# Side-Chain Recognition Between a Nanobody and a Plasmid Stabilization Protein

The target is a bacterial plasmid stabilization protein: MNWQVRYTKTFYKELAKIPEKVRQQIEEFAFGYTTKENPFGAGKVEKLKGYDDFYKVRFGSYRLGLRIDQENQVIEFRRVRHRQDIYRKFP

The starting nanobody, numbered sequentially along its chain, is: QLQLVESGGGLVQAGGSLRLSCTASGSTYEMGWFRQGPGKEREFVAVIDIEDHEAYYVDSVKGRFTISRDNAKNTLYLQMNSLKSEDTAVYYCAARENRDDGFDYWGKGTRVTVSS

Modelled complex:
Amino acid sequence: MNWQVRYTKTFYKELAKIPEKVRQQIEEFAFGYTTKENPFGAGKVEKLKGYDDFYKVRFGSYRLGLRIDQENQVIEFRRVRHRQDIYRKFP
Amino acid sequence: QLQLVESGGGLVQAGGSLRLSCTASGSTYEMGWFRQGPGKEREFVAVIDIEDHEAYYVDSVKGRFTISRDNAKNTLYLQMNSLKSEDTAVYYCAARENRDDGFDYWGKGTRVTVSS
Repeated sequence: MNWQVRYTKTFYKELAKIPEKVRQQIEEFAFGYTTKENPFGAGKVEKLKGYDDFYKVRFGSYRLGLRIDQENQVIEFRRVRHRQDIYRKFP
Repeated sequence: QLQLVESGGGLVQAGGSLRLSCTASGSTYEMGWFRQGPGKEREFVAVIDIEDHEAYYVDSVKGRFTISRDNAKNTLYLQMNSLKSEDTAVYYCAARENRDDGFDYWGKGTRVTVSS
């Protein structure tokens, strides 16, 4: 039922810098119980083309980068950056 | 079941200081402080990795707040200096028991009120 959740050090570092209004939306997704029940439930999670386990979620001009292992039900919060910057180092 | 008990909240004037404490009943992998201000959603304040003691803070509190842990007492602290009215909130201690857990364990919160 519940997904395992991991948060990288990079995710925390980048989250800390995000403007409050957008950050609150990202935090609801990242730390809320709804995500542990079903990360795909709201239909916001988009698979990255060319990768098996990497996904993104859009929050305004920001992108949340995820690794999702569906077989083992693990969601890893890896990065969160402005859309112009995220693909330089994500995956 | 892991239990978290906060203390140290209260009324303080702007520019003042408070120290919050949170005692855990068992081992943890990572602990943190979250807060919920009046009419606001709960937000991240600070987290600390128990193993390597690396800490991360939301930008609005950097330089003013310090998260720390006393391993002997199994107690998490938040030292809050240079308090501002916007720091008024209920502060929650939260913990991940293992690397693969989310923040599944939460205290009941301690209220901090910063008056101008």

Every structure and outcome here reflects a computational model's view of the interface, not a laboratory measurement.

## Step 1. p.Tyr56Val and p.Arg96Tyr

Together, the binder mutations p.Tyr56Val, at the edge of CDR2, and p.Arg96Tyr, in CDR3, are predicted to impair binding severely. In the starting design, Tyr56 lies against the target's helical Lys9, Tyr12 and Lys13, while Arg96 hydrogen-bonds to the backbone of target Val5 and rests on Tyr7. The variant cannot be placed reliably, and neither mutation can be blamed alone. The starting design remains the incumbent, the best so far.

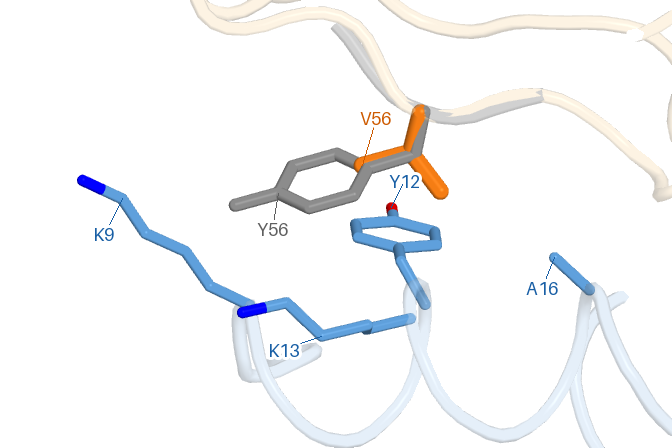
Mutation p.Tyr56Val is overlaid on the earlier pose, with the old side chain gray, the new one orange, and target Lys9, Tyr12, Lys13 and Ala16 blue. Here and below, any dashes link polar atoms that lie close in one sampled model; only those that persist from model to model count as bonds in the text.

## Step 2. p.Arg99Asp

Predicted affinity falls sharply with p.Arg99Asp in CDR3. Binder Arg99 sits near target Arg6, so reversing its charge might seem to turn repulsion into attraction. Instead the binding mode becomes uncertain, a result the contacts do not explain.

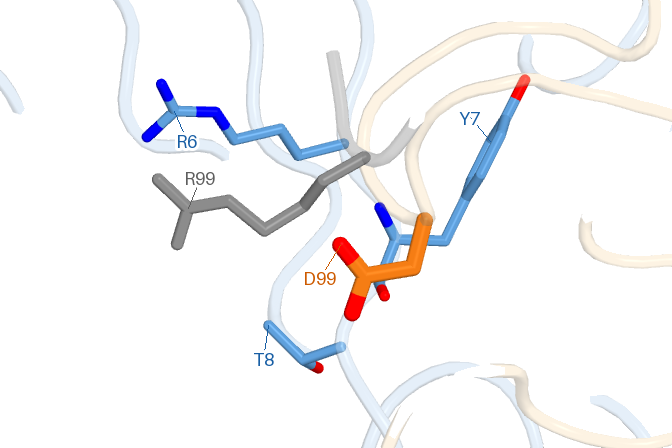
Mutation p.Arg99Asp is overlaid on the earlier pose beside target Arg6, Tyr7 and Thr8.

## Step 3. p.Arg96Leu

The mutation p.Arg96Leu is predicted to destabilize the complex greatly. Leucine is hydrophobic enough to suit target Tyr7, but its side chain cannot replace arginine's hydrogen bond to the Val5 backbone. That loss is a plausible cause, although no dependable structure emerges to confirm it.

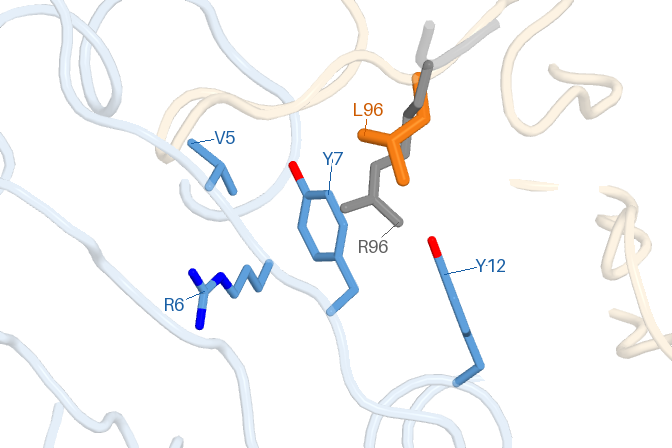
Mutation p.Arg96Leu is overlaid on the earlier pose beside target Val5, Arg6, Tyr7 and Tyr12.

## Step 4. p.Arg96Ser

The p.Arg96Ser variant is a poorer predicted binder than the incumbent. Its placement is unresolved, but serine, though polar, is probably too short to reach the target's Val5 backbone or cover Tyr7 as arginine does.

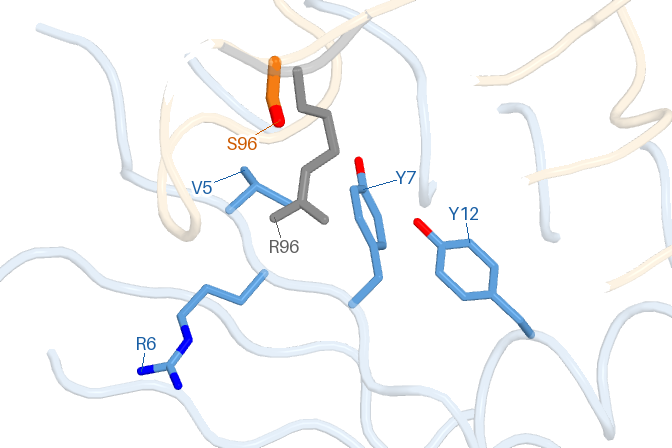
Mutation p.Arg96Ser appears with target Val5, Arg6, Tyr7 and Tyr12.

## Step 5. p.Arg99Tyr

Introducing p.Arg99Tyr is predicted to be highly damaging. Tyrosine removes the positive charge near target Arg6 without adding a negative one, yet no convincing complex forms. Arginine may support the loop's shape or charge balance in ways its contacts do not reveal.

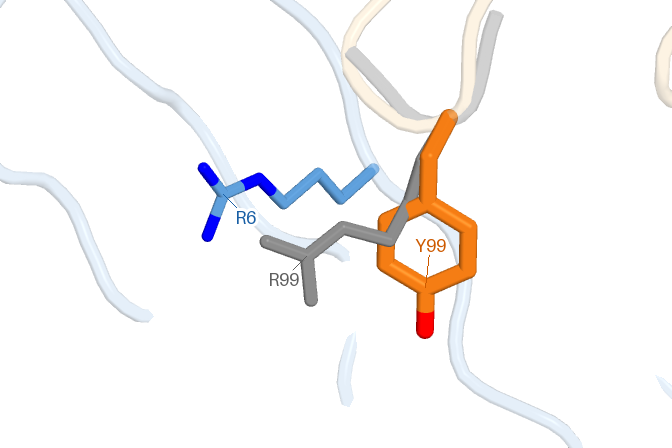
Mutation p.Arg99Tyr is overlaid on the earlier pose beside target Arg6.

## Step 6. p.Arg96His and p.Asp100Gln

Pairing p.Arg96His with p.Asp100Gln in CDR3 is predicted to impair binding. The incumbent's Asp100 touches target Gln4, pairs backbone to backbone with Val5 and forms a salt bridge with Arg6. Since binder Arg96 holds the same strand, both mutations could disturb this grip, but the variant's geometry is uncertain and their effects cannot be separated.

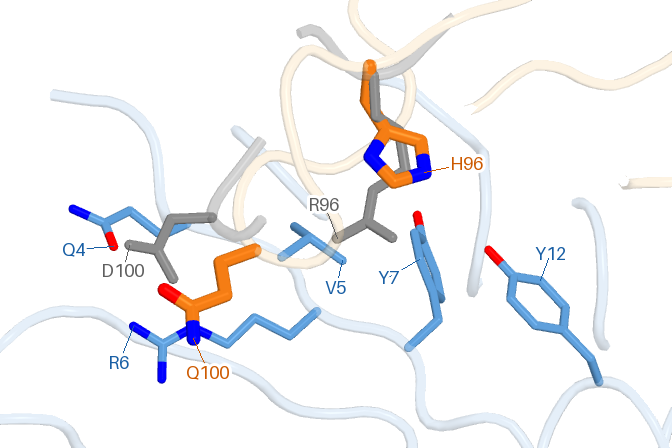
Mutations p.Arg96His and p.Asp100Gln appear with target Gln4, Val5, Arg6, Tyr7 and Tyr12.

## Step 7. p.Asp100Asn

Predicted affinity rises with p.Asp100Asn, and this variant becomes the incumbent. Asparagine keeps the packing against target Gln4 and the backbone bond to Val5, while exchanging the salt bridge for hydrogen bonds to Gln4 and Arg6. An amide of nearly the same size can both donate and accept hydrogen bonds, which may suit this strand better than a charge that is costly to desolvate.

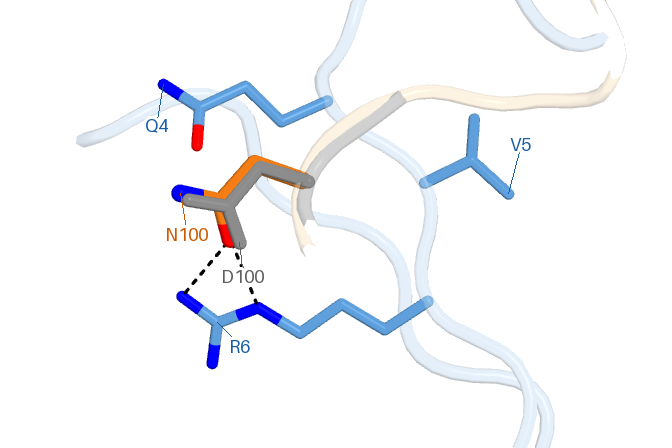
Mutation p.Asp100Asn appears with target Gln4, Val5 and Arg6.

## Step 8. p.Glu30Val

In CDR1, p.Glu30Val is predicted to destabilize the complex markedly. Binder Glu30 both leans on target Tyr12 and hydrogen-bonds to it. Valine is shorter and has no side-chain acceptor, which may be why the variant finds no clear seat on the target.

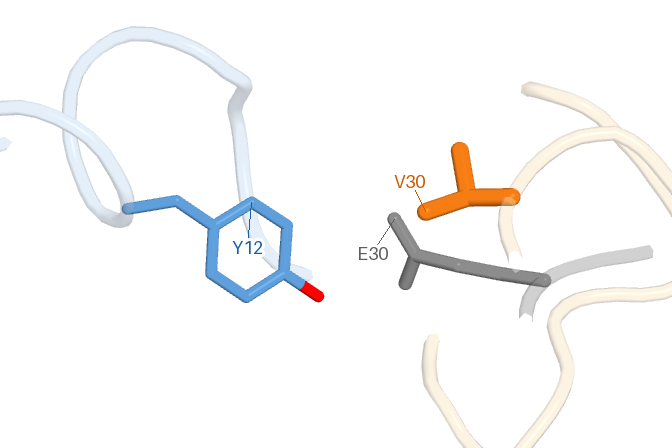
Mutation p.Glu30Val appears with target Tyr12.

## Step 9. p.Arg99Asp

Repeated with binder Asn100 in place, p.Arg99Asp is predicted to impair binding heavily. The potential attraction to target Arg6 again yields no trustworthy arrangement. Repulsion from the binder's former Asp100 is therefore unlikely to be the whole explanation for step 2.

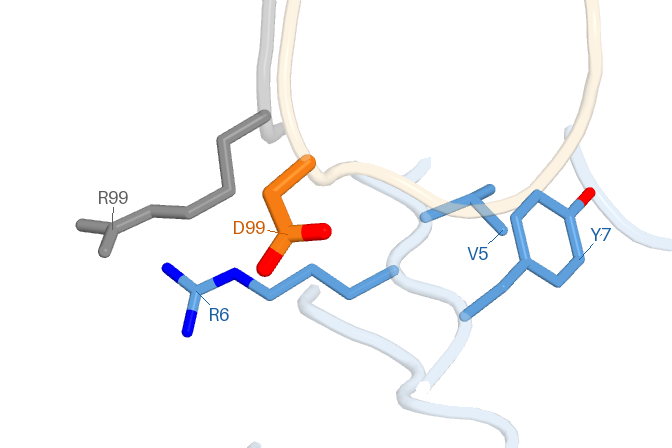
Mutation p.Arg99Asp is overlaid on the earlier pose beside target Val5, Arg6 and Tyr7.

## Step 10. p.Gly102Val and p.Phe103Tyr

The CDR3 pair p.Gly102Val and p.Phe103Tyr gives a much poorer predicted binder. In the incumbent, Gly102 only grazes target Val5 and Tyr7, while Phe103 nestles against target Tyr7 and Phe31. Valine may crowd the loop, or the added hydroxyl may fit badly in this aromatic patch. With two changes and no reliable structure, the cause stays open.

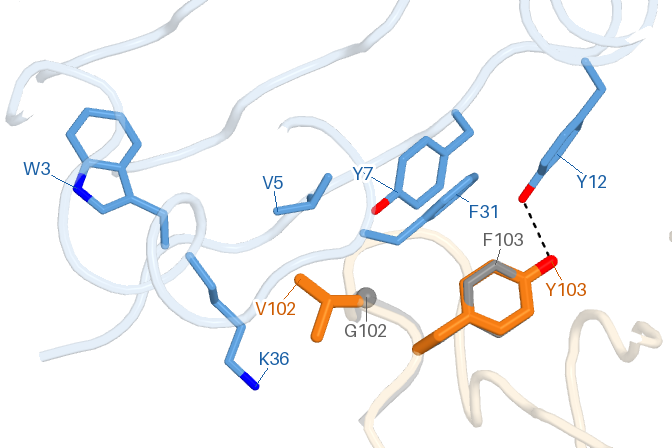
Mutations p.Gly102Val and p.Phe103Tyr appear with target Trp3, Val5, Tyr7, Tyr12, Phe31 and Lys36.

## Step 11. p.Asp52Ala and p.Glu54Asp

Combining p.Asp52Ala and p.Glu54Asp in CDR2 is predicted to be advantageous, and both are carried forward. Previously, both acids formed salt bridges with target Lys9. Now Ala52 makes no lasting contact, while Asp54 retains the bridge and the packing against that lysine. One well-placed carboxylate appears sufficient, though this step alone cannot divide the credit.

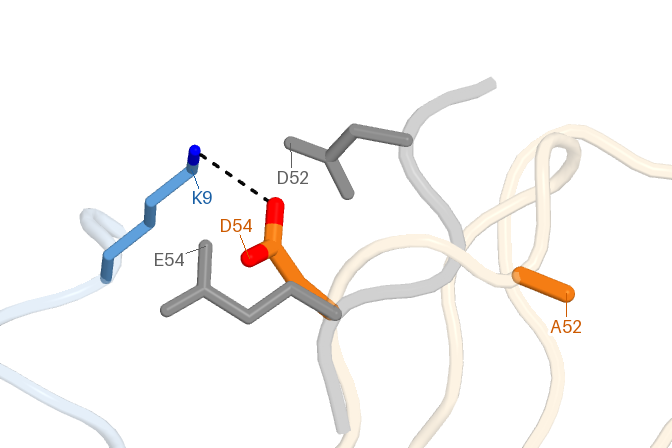
Mutations p.Asp52Ala and p.Glu54Asp appear with target Lys9.

## Step 12. p.Asp54Glu

With the reversion p.Asp54Glu, predicted affinity falls, so Asp54 stays. Either acid lies against target Lys9 and pairs with its charge, so the contacts do not distinguish them. The comparison does isolate a preference for aspartate when binder Ala52 is present, perhaps because a shorter side chain gives up less freedom in the complex.

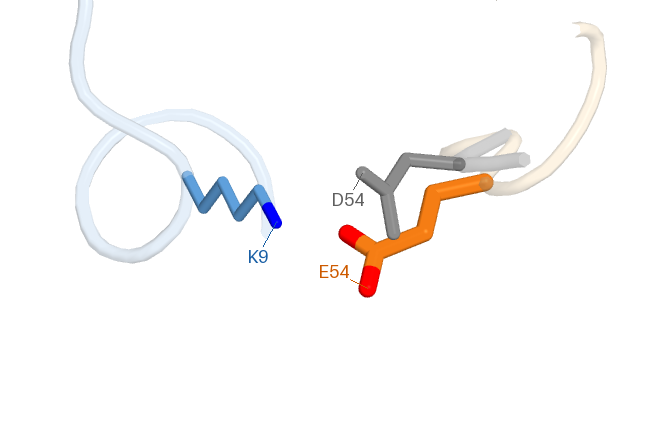
Mutation p.Asp54Glu appears with target Lys9.

## Step 13. p.Glu30Ile

The mutation p.Glu30Ile is predicted to be severely damaging. Isoleucine offers target Tyr12 more hydrophobic surface than valine does, yet the binder's position is again ill defined. Packing alone seems unable to substitute for glutamate's hydrogen bond or charge.

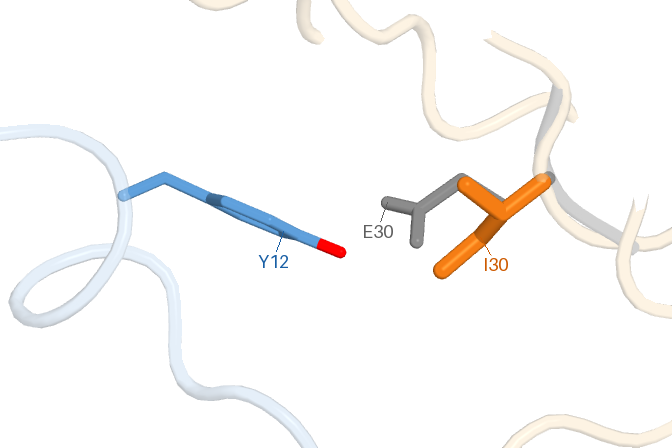
Mutation p.Glu30Ile is overlaid on the earlier pose beside target Tyr12.

## Step 14. p.Asp101Ser

In CDR3, p.Asp101Ser is predicted to improve binding greatly, and it joins the incumbent. Whereas Asp101 merely brushes target Val5, Ser101 forms a backbone-to-backbone hydrogen bond with it. Because this bond involves the main chain, the side chain's role is probably indirect: a small, neutral residue may let the loop settle against the target strand.

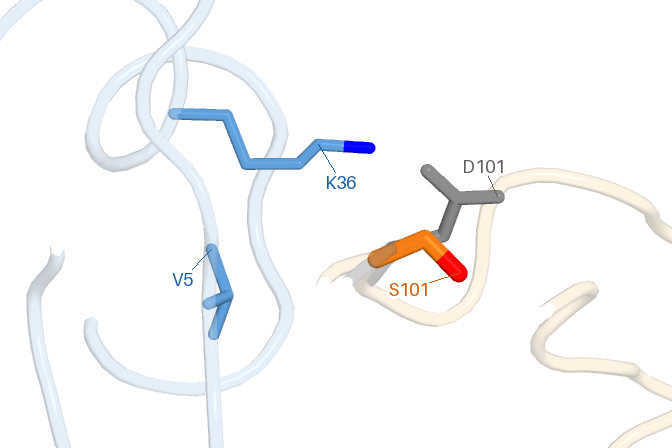
Mutation p.Asp101Ser appears with target Val5 and Lys36.

## Step 15. p.Glu30Arg

Predicted affinity falls steeply with p.Glu30Arg. Arginine loses glutamate's hydrogen bond and packing with target Tyr12 and finds no stable partner. Elsewhere, binder Asp59 stops packing against target Ala16, and binder Ser101 loses its bond to target Val5. A longer, oppositely charged residue here apparently shifts the wider interface.

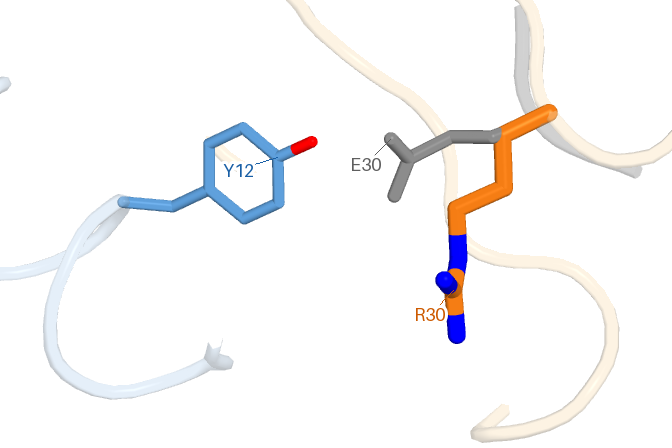
Mutation p.Glu30Arg appears with target Tyr12.

## Step 16. p.Asn100Ser and p.Ser101Val

Together, p.Asn100Ser and p.Ser101Val are predicted to destabilize the complex. Ser100 keeps the backbone bond to target Val5 and both touches and hydrogen-bonds to Gln4, but asparagine's bond to Arg6 is gone. Binder Val101 only skims target Val5, losing serine's backbone bond. Either loss could account for the decline.

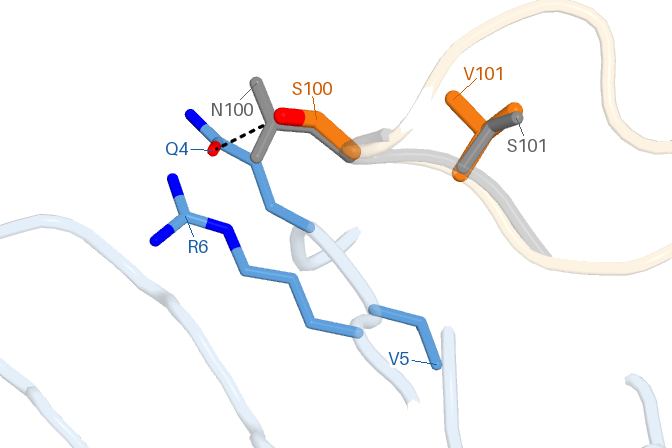
Mutations p.Asn100Ser and p.Ser101Val appear with target Gln4, Val5 and Arg6.

## Step 17. p.Asn100Gln

The p.Asn100Gln variant is a poorer predicted binder than the incumbent. Glutamine preserves the packing with target Gln4 and the backbone bond to Val5, but loses the hydrogen bond to Arg6. Binder Ser101 also loses its backbone bond to the strand, suggesting that one extra methylene misplaces the amide and displaces the loop.

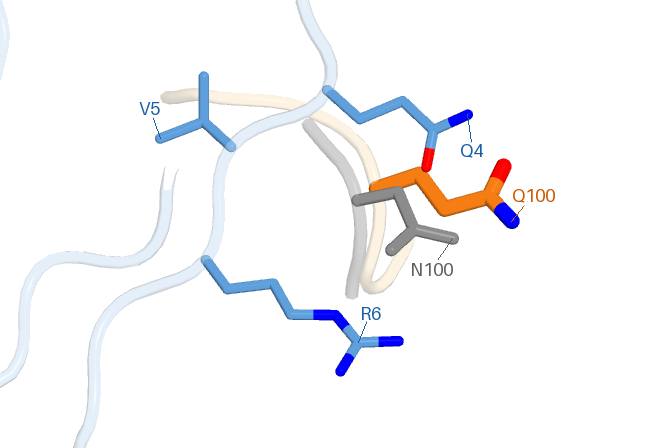
Mutation p.Asn100Gln appears with target Gln4, Val5 and Arg6.

## What the predictions favor

The best design is the incumbent from step 14, a far better predicted binder than the start, with a confidently modelled interface. It carries p.Asp52Ala, p.Glu54Asp, p.Asp100Asn and p.Asp101Ser.

Its sequence is: QLQLVESGGGLVQAGGSLRLSCTASGSTYEMGWFRQGPGKEREFVAVIDIEAHDAYYVDSVKGRFTISRDNAKNTLYLQMNSLKSEDTAVYYCAARENRNSGFDYWGKGTRVTVSS

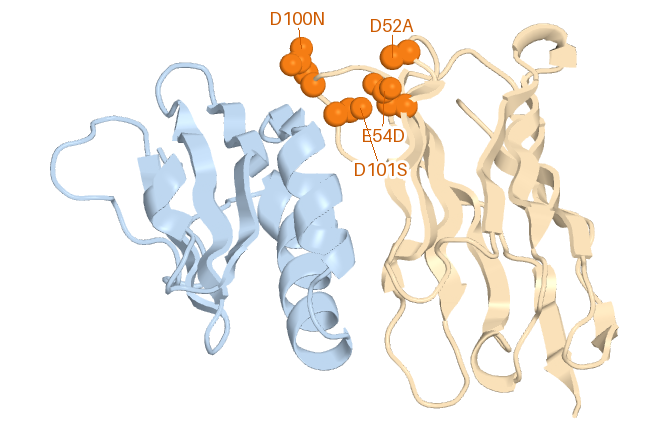
The final complex shows the target in pale blue, the binder in pale orange, and side chains that differ from the start as orange spheres.

Along the target strand from Gln4 to Tyr7, the predictions favor a CDR3 that pairs with the backbone through compact, neutral, polar residues: asparagine at 100 and serine at 101. Beside them belong the long hydrogen-bond donor Arg96 and the aromatic Phe103, although the latter is tested only together with Gly102.

On the target's helical surface, Tyr12 is best served by a glutamate at binder position 30, and Lys9 by a short acid at 54, with no second acid needed at 52. Binder Tyr56 spreads its ring across both target residues. The framework adds contacts that these steps leave untested, including packing by Phe34 and Phe44 and salt bridges from Lys40 and Glu43 to target Glu20 and Arg23, respectively.

The predictions disfavor branched hydrophobic residues or arginine at binder position 30, leucine or serine at 96, an extra methylene at 54 or 100, and aspartate at 100 or 101. They also favor keeping binder Arg99 over aspartate or tyrosine, despite the like charge of nearby target Arg6.